# Swaps in a minibinder for a Porphyromonas endolytic murein transglycosylase

Target, the endolytic murein transglycosylase: MTSYNMDGDAPVSLYVYPGDDWGTVASKLGETTSVRHKRDLALVGSLGDAPCAGHYRVRPDETTLGLYRMVSRGLQAPVRITFTTTREVGQLWRRLSDQLMCDSTDIASAMTDRALLDSLDIQDSTLAFHLIPNTYEVYWTDSARSVVRRLARESRAFWSEERLAKASALEMTPMEVTTLASIINEESAKRDEYPVIAGLYLNRLKRGIPLQSDPTVLFAIGDRSIRRVLHKHLEVESPYNTYLYKGLPPGPIRIPSADAIDAVLSPTKHGYIYMCAKEDFSGYHNFAASYSEHMRNARAYATALNERNIH

Starting binder: MKDLTLEELLRLSDEEFEKNLDILAEIHDEHMEEEERNGDEKMQDALFRLMRRVDRAFQERYERI

Backbone model:
């Protein structure tokens, strides 16, 4: 049998949907397949088992019989699904569905299926805790419900004995650690700063100082068009508003990164309780243990901002 | 420590605001050190409410966007 991947030297992906016949499979291999190869596959397929839905990797040297065996027996190659820290769950459902056979409606339905989530001990307010950003190997044909169960299982595995011990040493639950990590992800994009910011918020919690995090106010309002928190916004009545209530909000304000979670578990020890944007506009922060020093840092930033607006 | 409103802070001249800011920051730090030792949660709460208003007034005066 002659090869099916004659235009290249690397394997190609073949996606077979439920109900696809061998004619469809041949067409999906497309213009890389000679007329003779298409006839051979149709002939062999007409005498044997139907194609199985799946994702398959077809080698350049794959024979007609080899392709038939692979697809008729459902010998799938896994796919990699990837997601990152995010605020927007609708975009997450689309991102997952773009990498799977099931669609975004299937994923949204599974993620809101009360019976499924109850069986996994997932509450609506804690969904973000069970979604650890990473790349996972799954089969393209895995159901939306199977993907949800997989992500829940991966979250449980992420919370290893070592991580659980670190959280316990901080006198924090994994949910509380994840909640603080979500705030850190909103405050900074600089991963190497996460442990210092974690230490700052832990100092405030320990001393009974409100977190006063603008991202928690924005989450409580729920209006993503707001670019800057104004004084009027600080009065929004919500258990998420850390200007009104001491301590952590009831749950995460976004799906946090693993780096932010680990920064909370291994924070930098310091006395800082104030931070403001650095005057060099790097995206880093100046930290302070006193309000006097904090105000000096704030003046440096304000001066730099005004100089840019002139020049 | 006086309980100045946001509106009162915004009405100050720039010279008056800067003079008061330095004094208020120093008083705030002295009271925070004292409240940490004594554990007076009411005074600590009042200090952080004032700090919020001072920070917002500063932003409105100097961080115009």
């Amino acid at each position: 049998m002659t090869s099916y991947n004659m235009d290249g030297d690397a394997p190609v992906s073949l996606y077979v949907y439920p109900g696809d016949d061998w004619g469809t499979v041949a067409s999906k291999l497309g213009e890389t397949t000679s007329v003779r190869h298409k006839r051979d596959l149709a002939l062999v397929g007409s005498l044997g088992d139907a194609p199985c839905a799946g994702h398959y990797r077809v080698r350049p040297d794959e024979t007609t019989l080899g392709l038939y065996r692979m697809v008729s027996r459902g010998l799938q190659a896994p796919v990699r699904i990837t997601f990152t820290t995010t605020r927007e769950v609708g975009q997450l459902w689309r991102r997952l569905s773009d990498q799977l056979m099931c669609d975004s409606t299937d994923i949204a339905s599974a993620m809101t299926d009360r019976a499924l989530l109850d069986s996994l001990d997932i509450q609506d307010s804690t969904l973000a805790f069970h979604l650890i950003p990473n790349t996972y190997e799954v089969y393209w044909t895995d159901s939306a419900r199977s993907v949800v169960r997989r992500l829940a299982r991966e979250s449980r595995a992420f919370w290893s004995e070592e991580r659980l011990a670190k959280a316990s040493a901080l006198e924090m639950t994994p949910m509380e650690v994840t909640t603080l990590a979500s705030i850190i992800n909103e405050e900074s994009a600089k991963r190497d700063e996460y442990p210092v910011i974690a230490g700052l918020y832990l100092n405030r919690l320990k001393r009974g100082i409100p977190l006063q995090s603008d991202p928690t106010v924005l989450f409580a309002i729920g209006d993503r068009s707001i670019r800057r928190v104004l004084h009027k916004h600080l009065e929004v009545e919500s258990p998420y508003n850390t200007y009104l209530y001491k301590g952590l909000p009831p749950g995460p304000i976004r799906i946090p990164s693993a780096d932010a979670i680990d920064a909370v578990l291994s924070p930098t020890k310091h006395g800082y309780i104030y931070m403001c944007a650095k005057e060099d506009f790097s995206g880093y922060h100046n930290f302070a243990a006193s309000y006097s020093e904090h105000m000096r840092n704030a003046r440096a930033y304000a001066t730099a901002l005004n100089e840019r607006n002139i020049h | 420590m006086k309980d100045l409103t946001l509106e009162e802070l915004l009405r100050l001249s720039d010279e008056e605001f800067e003079k008061n800011l330095d004094i208020l920051a120093e008083i705030h730090d002295e009271h925070m050190e004292e409240e940490e030792r004594n554990g007076d949660e009411k005074m600590q709460d009042a200090l952080f409410r004032l700090m919020r208003r001072v920070d917002r007034a500063f932003q409105e005066r100097y961080e115009r966007i």

The site spans target helices and loops, with Y274 contributed by a strand. Binder helix 2 runs past Y291, S292, M295 and R299, while helix 3 reaches from I209 across Y291 to the patch around L234. Residues numbered up to 65 belong to the binder, and those above 200 to the target.

All structures and binding outcomes here are computed predictions, not laboratory measurements. Each candidate is built on and compared with the template, the best design so far.

## 1. L6Y and R56F

L6Y with R56F is expected to enhance affinity greatly, and this candidate becomes the template. In helix 1, Y6 rests against H231 as the leucine did. In helix 3, R56 touched L234 and hydrogen-bonded to the V229 backbone, whereas F56 nestles among V229, L230, H231, L234 and Y243. An aromatic ring plausibly suits this largely nonpolar patch, though either swap could account for the gain.

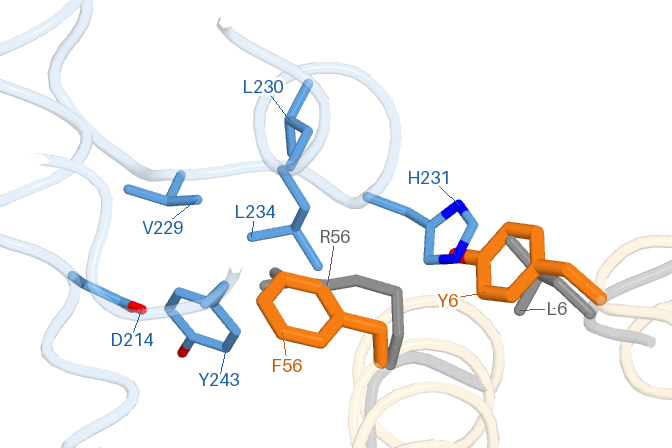
R56F and L6Y near V229, H231, L234 and Y243, with old side chains gray, new ones orange and target residues blue. Only one of the repeated predictions is pictured each time, with dashes for its possible hydrogen bonds; the text counts only contacts that most of the models share.

## 2. Q44R and V54K

These helix 3 swaps, Q44R and V54K, are expected to reduce affinity sharply. Q44 hydrogen-bonded to the G208 backbone, and V54 only grazed Y291. The candidate has no reliably predicted binding position, so its contacts cannot explain the loss. Added positive charge near R207 may be unfavorable.

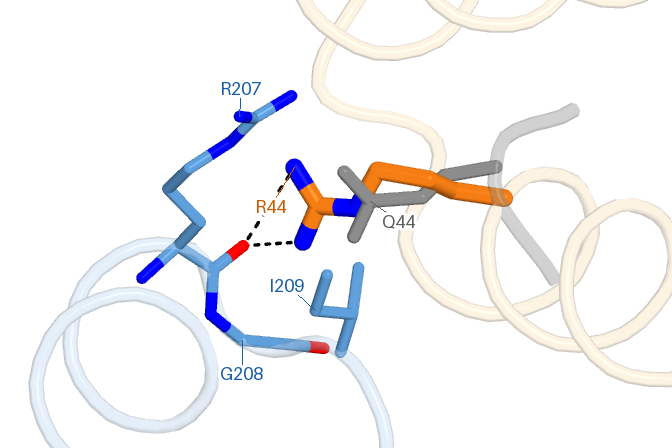
Q44R beside R207, G208 and I209.

## 3. R53D and D55N

Affinity is expected to improve with R53D and D55N, and both helix 3 swaps enter the template. R53 had no stable partner, but D53 touches and hydrogen-bonds to H231. N55 keeps the aspartate's hydrogen bond and packing with Y291. The benefit could come from the new bond or from placing a neutral amide against the tyrosine.

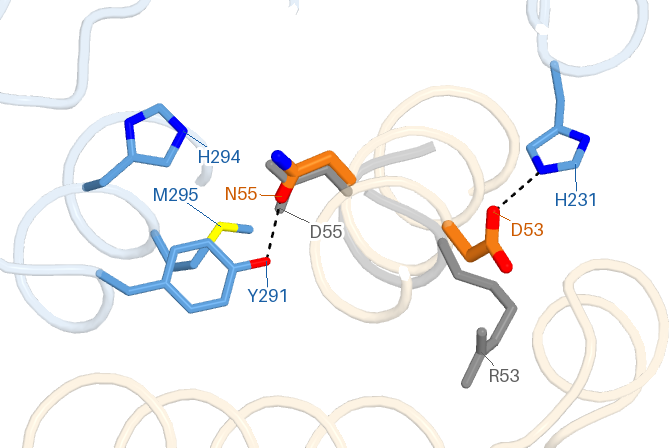
D55N and R53D with H231 and Y291.

## 4. D29Y and F48L

A large drop in affinity is predicted for D29Y with F48L. From helix 2, D29 hydrogen-bonded to the S292 side chain and the backbone of Y291 and S292; Y29 finds no lasting contact. In helix 3, L48 keeps P210 but loses the phenylalanine's contacts with I209 and Q212. Losing the compact carboxylate, well suited to backbone amides, is a plausible cause, although the swaps are not separated.

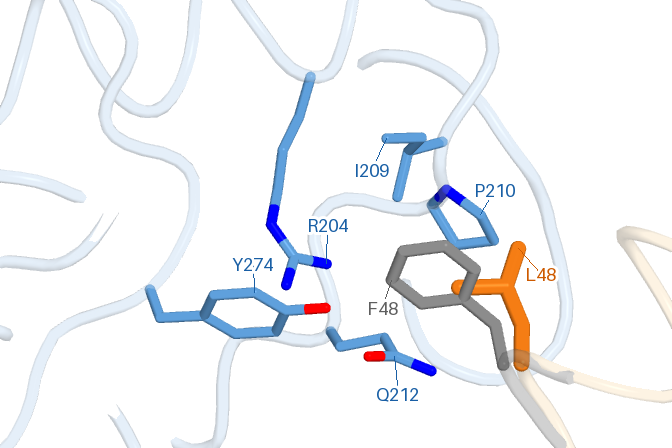
F48L among I209, P210 and Q212.

## 5. L21N and F58H

Together, L21N and F58H are expected to reduce affinity. L21 in helix 2 lay against Y291 and M295, while N21 only brushes M295 and R299. In helix 3, H58 retains A298 and R299 and hydrogen-bonds to the A298 backbone, but gives up M295 and A302. Both swaps put polar groups on a mostly nonpolar helix face, which probably weakens packing.

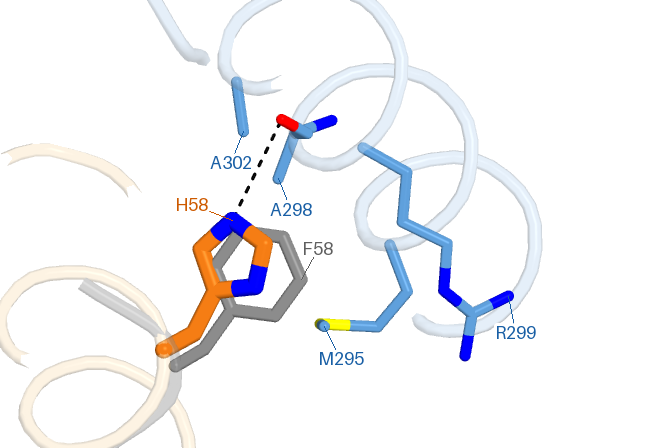
F58H facing M295, A298, R299 and A302.

## 6. E36R and I65M

E36R with I65M leaves predicted affinity about unchanged, so the template stays. The helix 2 salt bridge from E36 to R207 gives way to two nearby positive charges. At the binder's tail, M65 contacts L305 and N309, where isoleucine touched H311. Either the bridge matters little or the tail compensates.

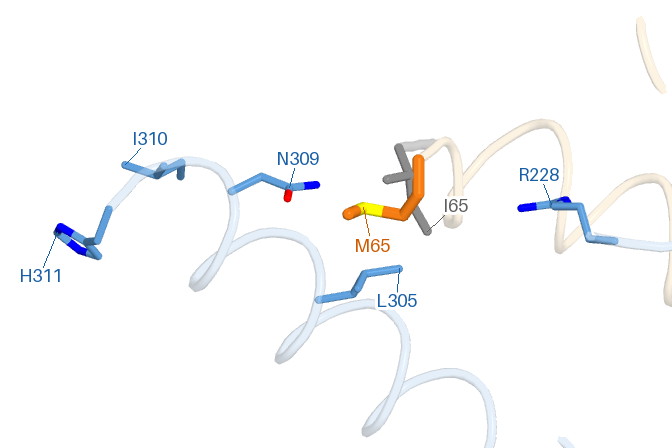
I65M near L305, N309 and H311.

## 7. M51V and R64Y

Little change in affinity is expected from M51V and R64Y, and neither is kept here. The shorter V51 in helix 3 holds Y291 but loses Y274, which F48 now reaches. In the tail, Y64 leans on R228, whereas R64 hardly met I310.

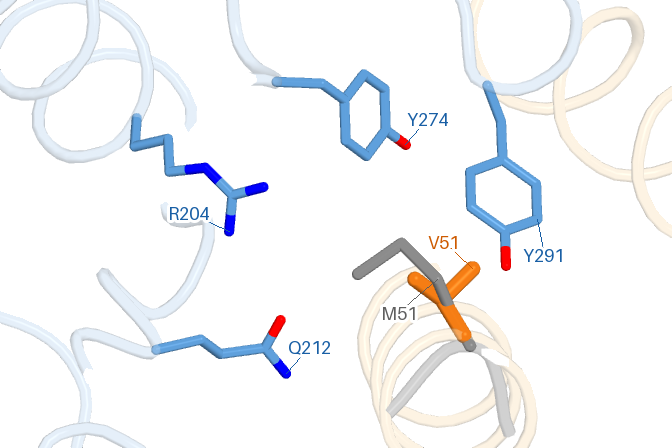
M51V with Y274 and Y291.

## 8. Q44W and F58H

The pairing of Q44W and F58H is expected to reduce affinity. W44 trades a hydrogen bond to the G208 backbone for packing against I209. H58 touches M295 and A298 but misses R299 and A302. Both candidates carrying H58 fare worse, suggesting that phenylalanine covers this helix better, though each includes a second swap.

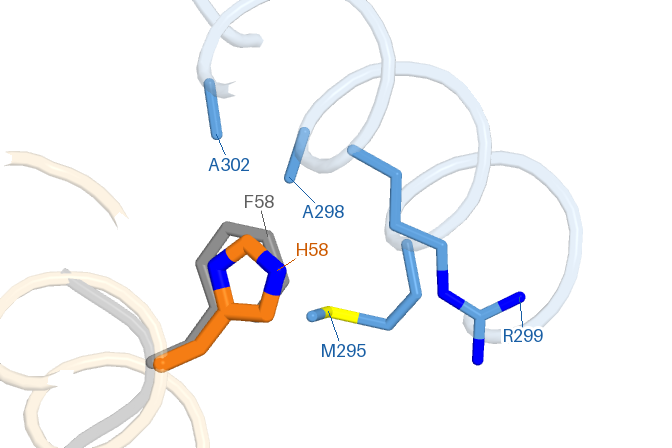
F58H against M295, A298, R299 and A302.

## 9. E18N and L21M

Predicted affinity holds roughly steady with E18N and L21M, both in helix 2, and the template stands. N18 replaces a salt bridge to R299 with a hydrogen bond. M21 keeps M295 and exchanges Y291 for R299. Preserving a polar partner for the arginine and a nonpolar one for the methionine may be enough.

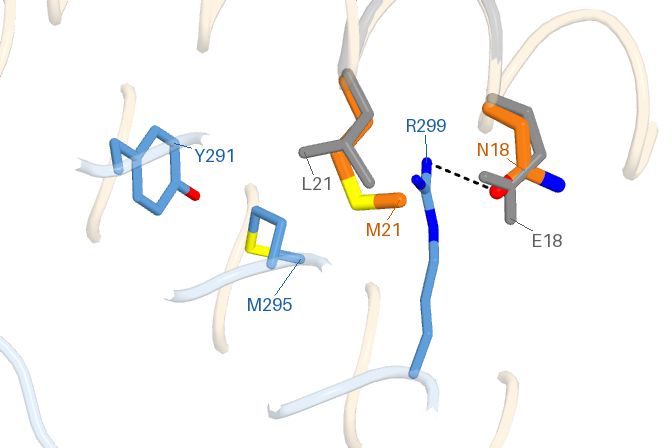
L21M and E18N near Y291, M295 and R299.

## 10. Y6L and F56R

Reverting with Y6L and F56R is expected to reduce affinity. L6 still touches H231. R56 forms a salt bridge with D214 and hydrogen bonds to Y243 and the V229 backbone, but packs only against H231 and L234. D53 also loses its packing on H231. The polar gains apparently fall short of what the two aromatic residues provide together.

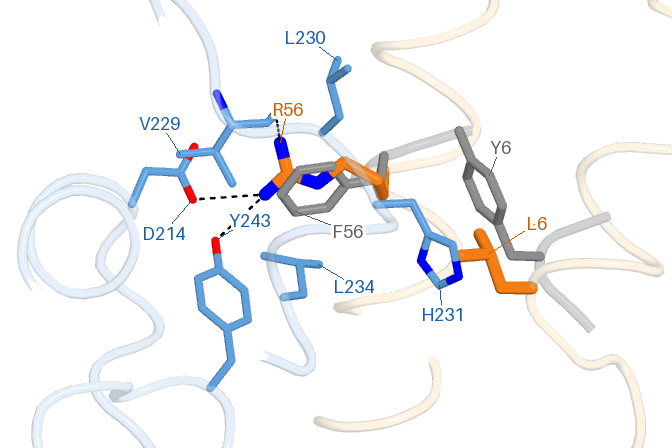
F56R and Y6L with D214, V229, H231 and Y243.

## 11. H28F and F48W

H28F and F48W are expected to be about neutral for affinity and are not carried forward. In helix 2, F28 stays against Y291 but cannot make the histidine's hydrogen bond to Y274. The larger W48 adds R204 and Y274 to I209 and P210, while losing the bond to Q212. Broader packing may offset the lost bonds.

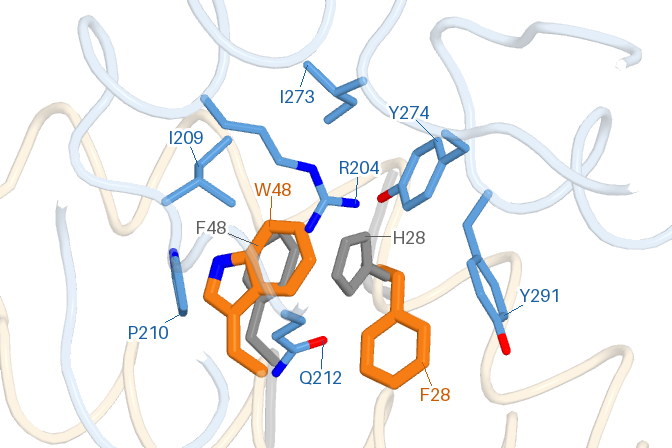
F48W and H28F among R204, I209, Y274 and Y291.

## 12. Y6L and N55H

Affinity is expected to fall steeply with Y6L and N55H. L6 again keeps H231, but H55 has no consistent contact, losing both the hydrogen bond and the packing with Y291. L21 also leaves that tyrosine. The ring may fit poorly where aspartate and asparagine both fit, though Y6L could share the cost.

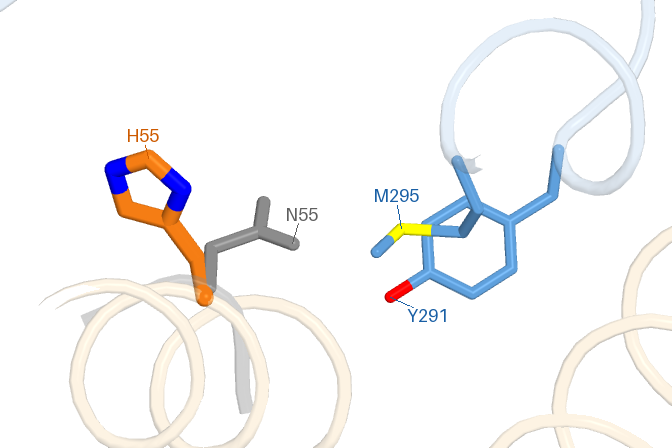
N55H beside Y291 and M295.

## 13. M51A and D53Y

The combination of M51A and D53Y is expected to reduce affinity. A51 keeps Y291 but not Y274, and Y53 lies against H231 without the aspartate's hydrogen bond. L21 and L24 also lose Y291. The missing bond and thinner packing around Y291 are both possible causes.

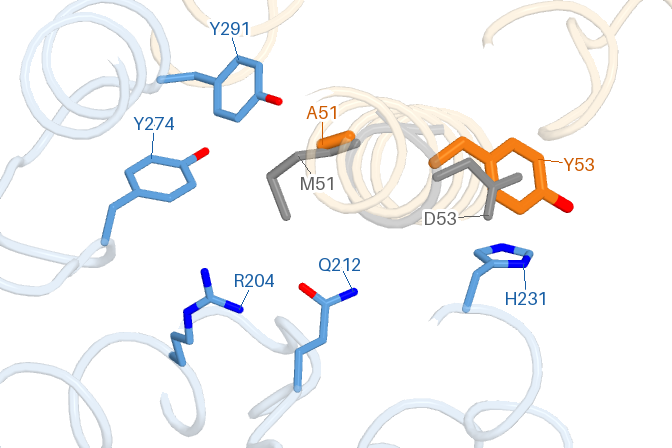
M51A and D53Y with H231, Y274 and Y291.

## 14. F56R and Q59E

With F56R and Q59E, no appreciable shift in affinity is expected, and the template remains. R56 gives up V229 and L230 but bridges to D214 and hydrogen-bonds to Y243. E59, also in helix 3, skims R228 as glutamine did. Salt bridges appear from E35 to R207 and from R52 to E235. Arginine can therefore serve at 56 in this setting, hinting that Y6 matters in candidates 1 and 10, although Q59E may compensate here.

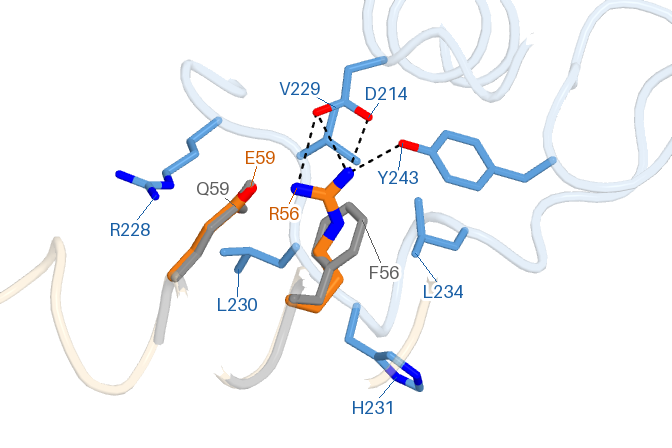
F56R and Q59E near D214, R228, L234 and Y243.

## 15. H28Q and M51V

H28Q with M51V is expected to enhance affinity, making this the new template. Q28 preserves the hydrogen bond to Y274 and the packing against Y291, while V51 keeps only Y291. E35 gains a salt bridge to R207, and D53 loses its packing on H231. M51V was part of a neutral pair in candidate 7, which points tentatively to Q28, but the contacts offer no clear explanation.

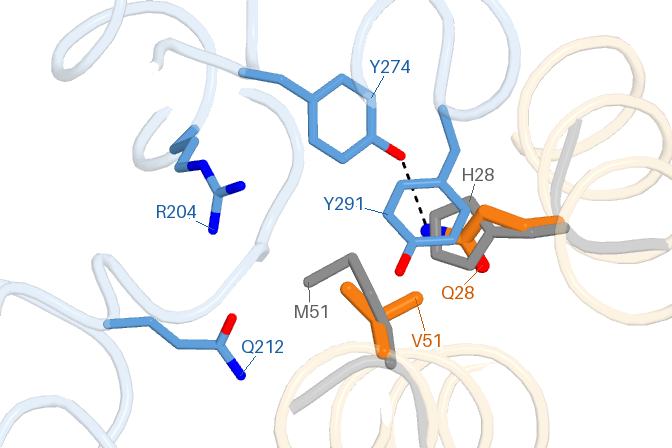
H28Q and M51V beside Y274 and Y291.

## The final design and what the target wants

Candidate 15 is the best overall, carrying L6Y, H28Q, M51V, R53D, D55N and R56F. Its interface is modelled with confidence, and its predicted affinity is far above that of the starting binder.

Final binder: MKDLTYEELLRLSDEEFEKNLDILAEIQDEHMEEEERNGDEKMQDALFRLVRDVNFAFQERYERI

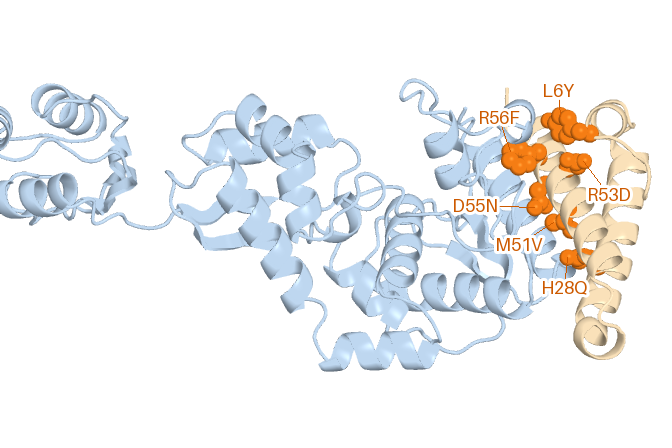
The final complex, with the target pale blue, the binder pale orange and side chains that differ from the start as orange spheres.

The predictions favor surrounding target Y291 with nonpolar side chains at 21, 24 and 51 and compact hydrogen-bonding ones: Q28 for Y274, D29 for S292 and the neighboring backbone, and N55 for Y291 itself. They also favor aromatics at 48 against I209 and at 58 along M295 to A302. Around H231, the preferred set is Y6, D53 and F56, with arginine a possible alternative at 56. Q44 bonds to the R207 and G208 backbone, and acidic residues meet R207, K246 and R299, though the bridges from 18 and 36 appear replaceable.

The predictions disfavor candidates with rings at 29 or 55, polar residues at 21 or 58, arginine or tryptophan at 44, a return to leucine at 6, or A51 together with Y53. Because every swap comes paired with another, these single-position preferences remain inferences.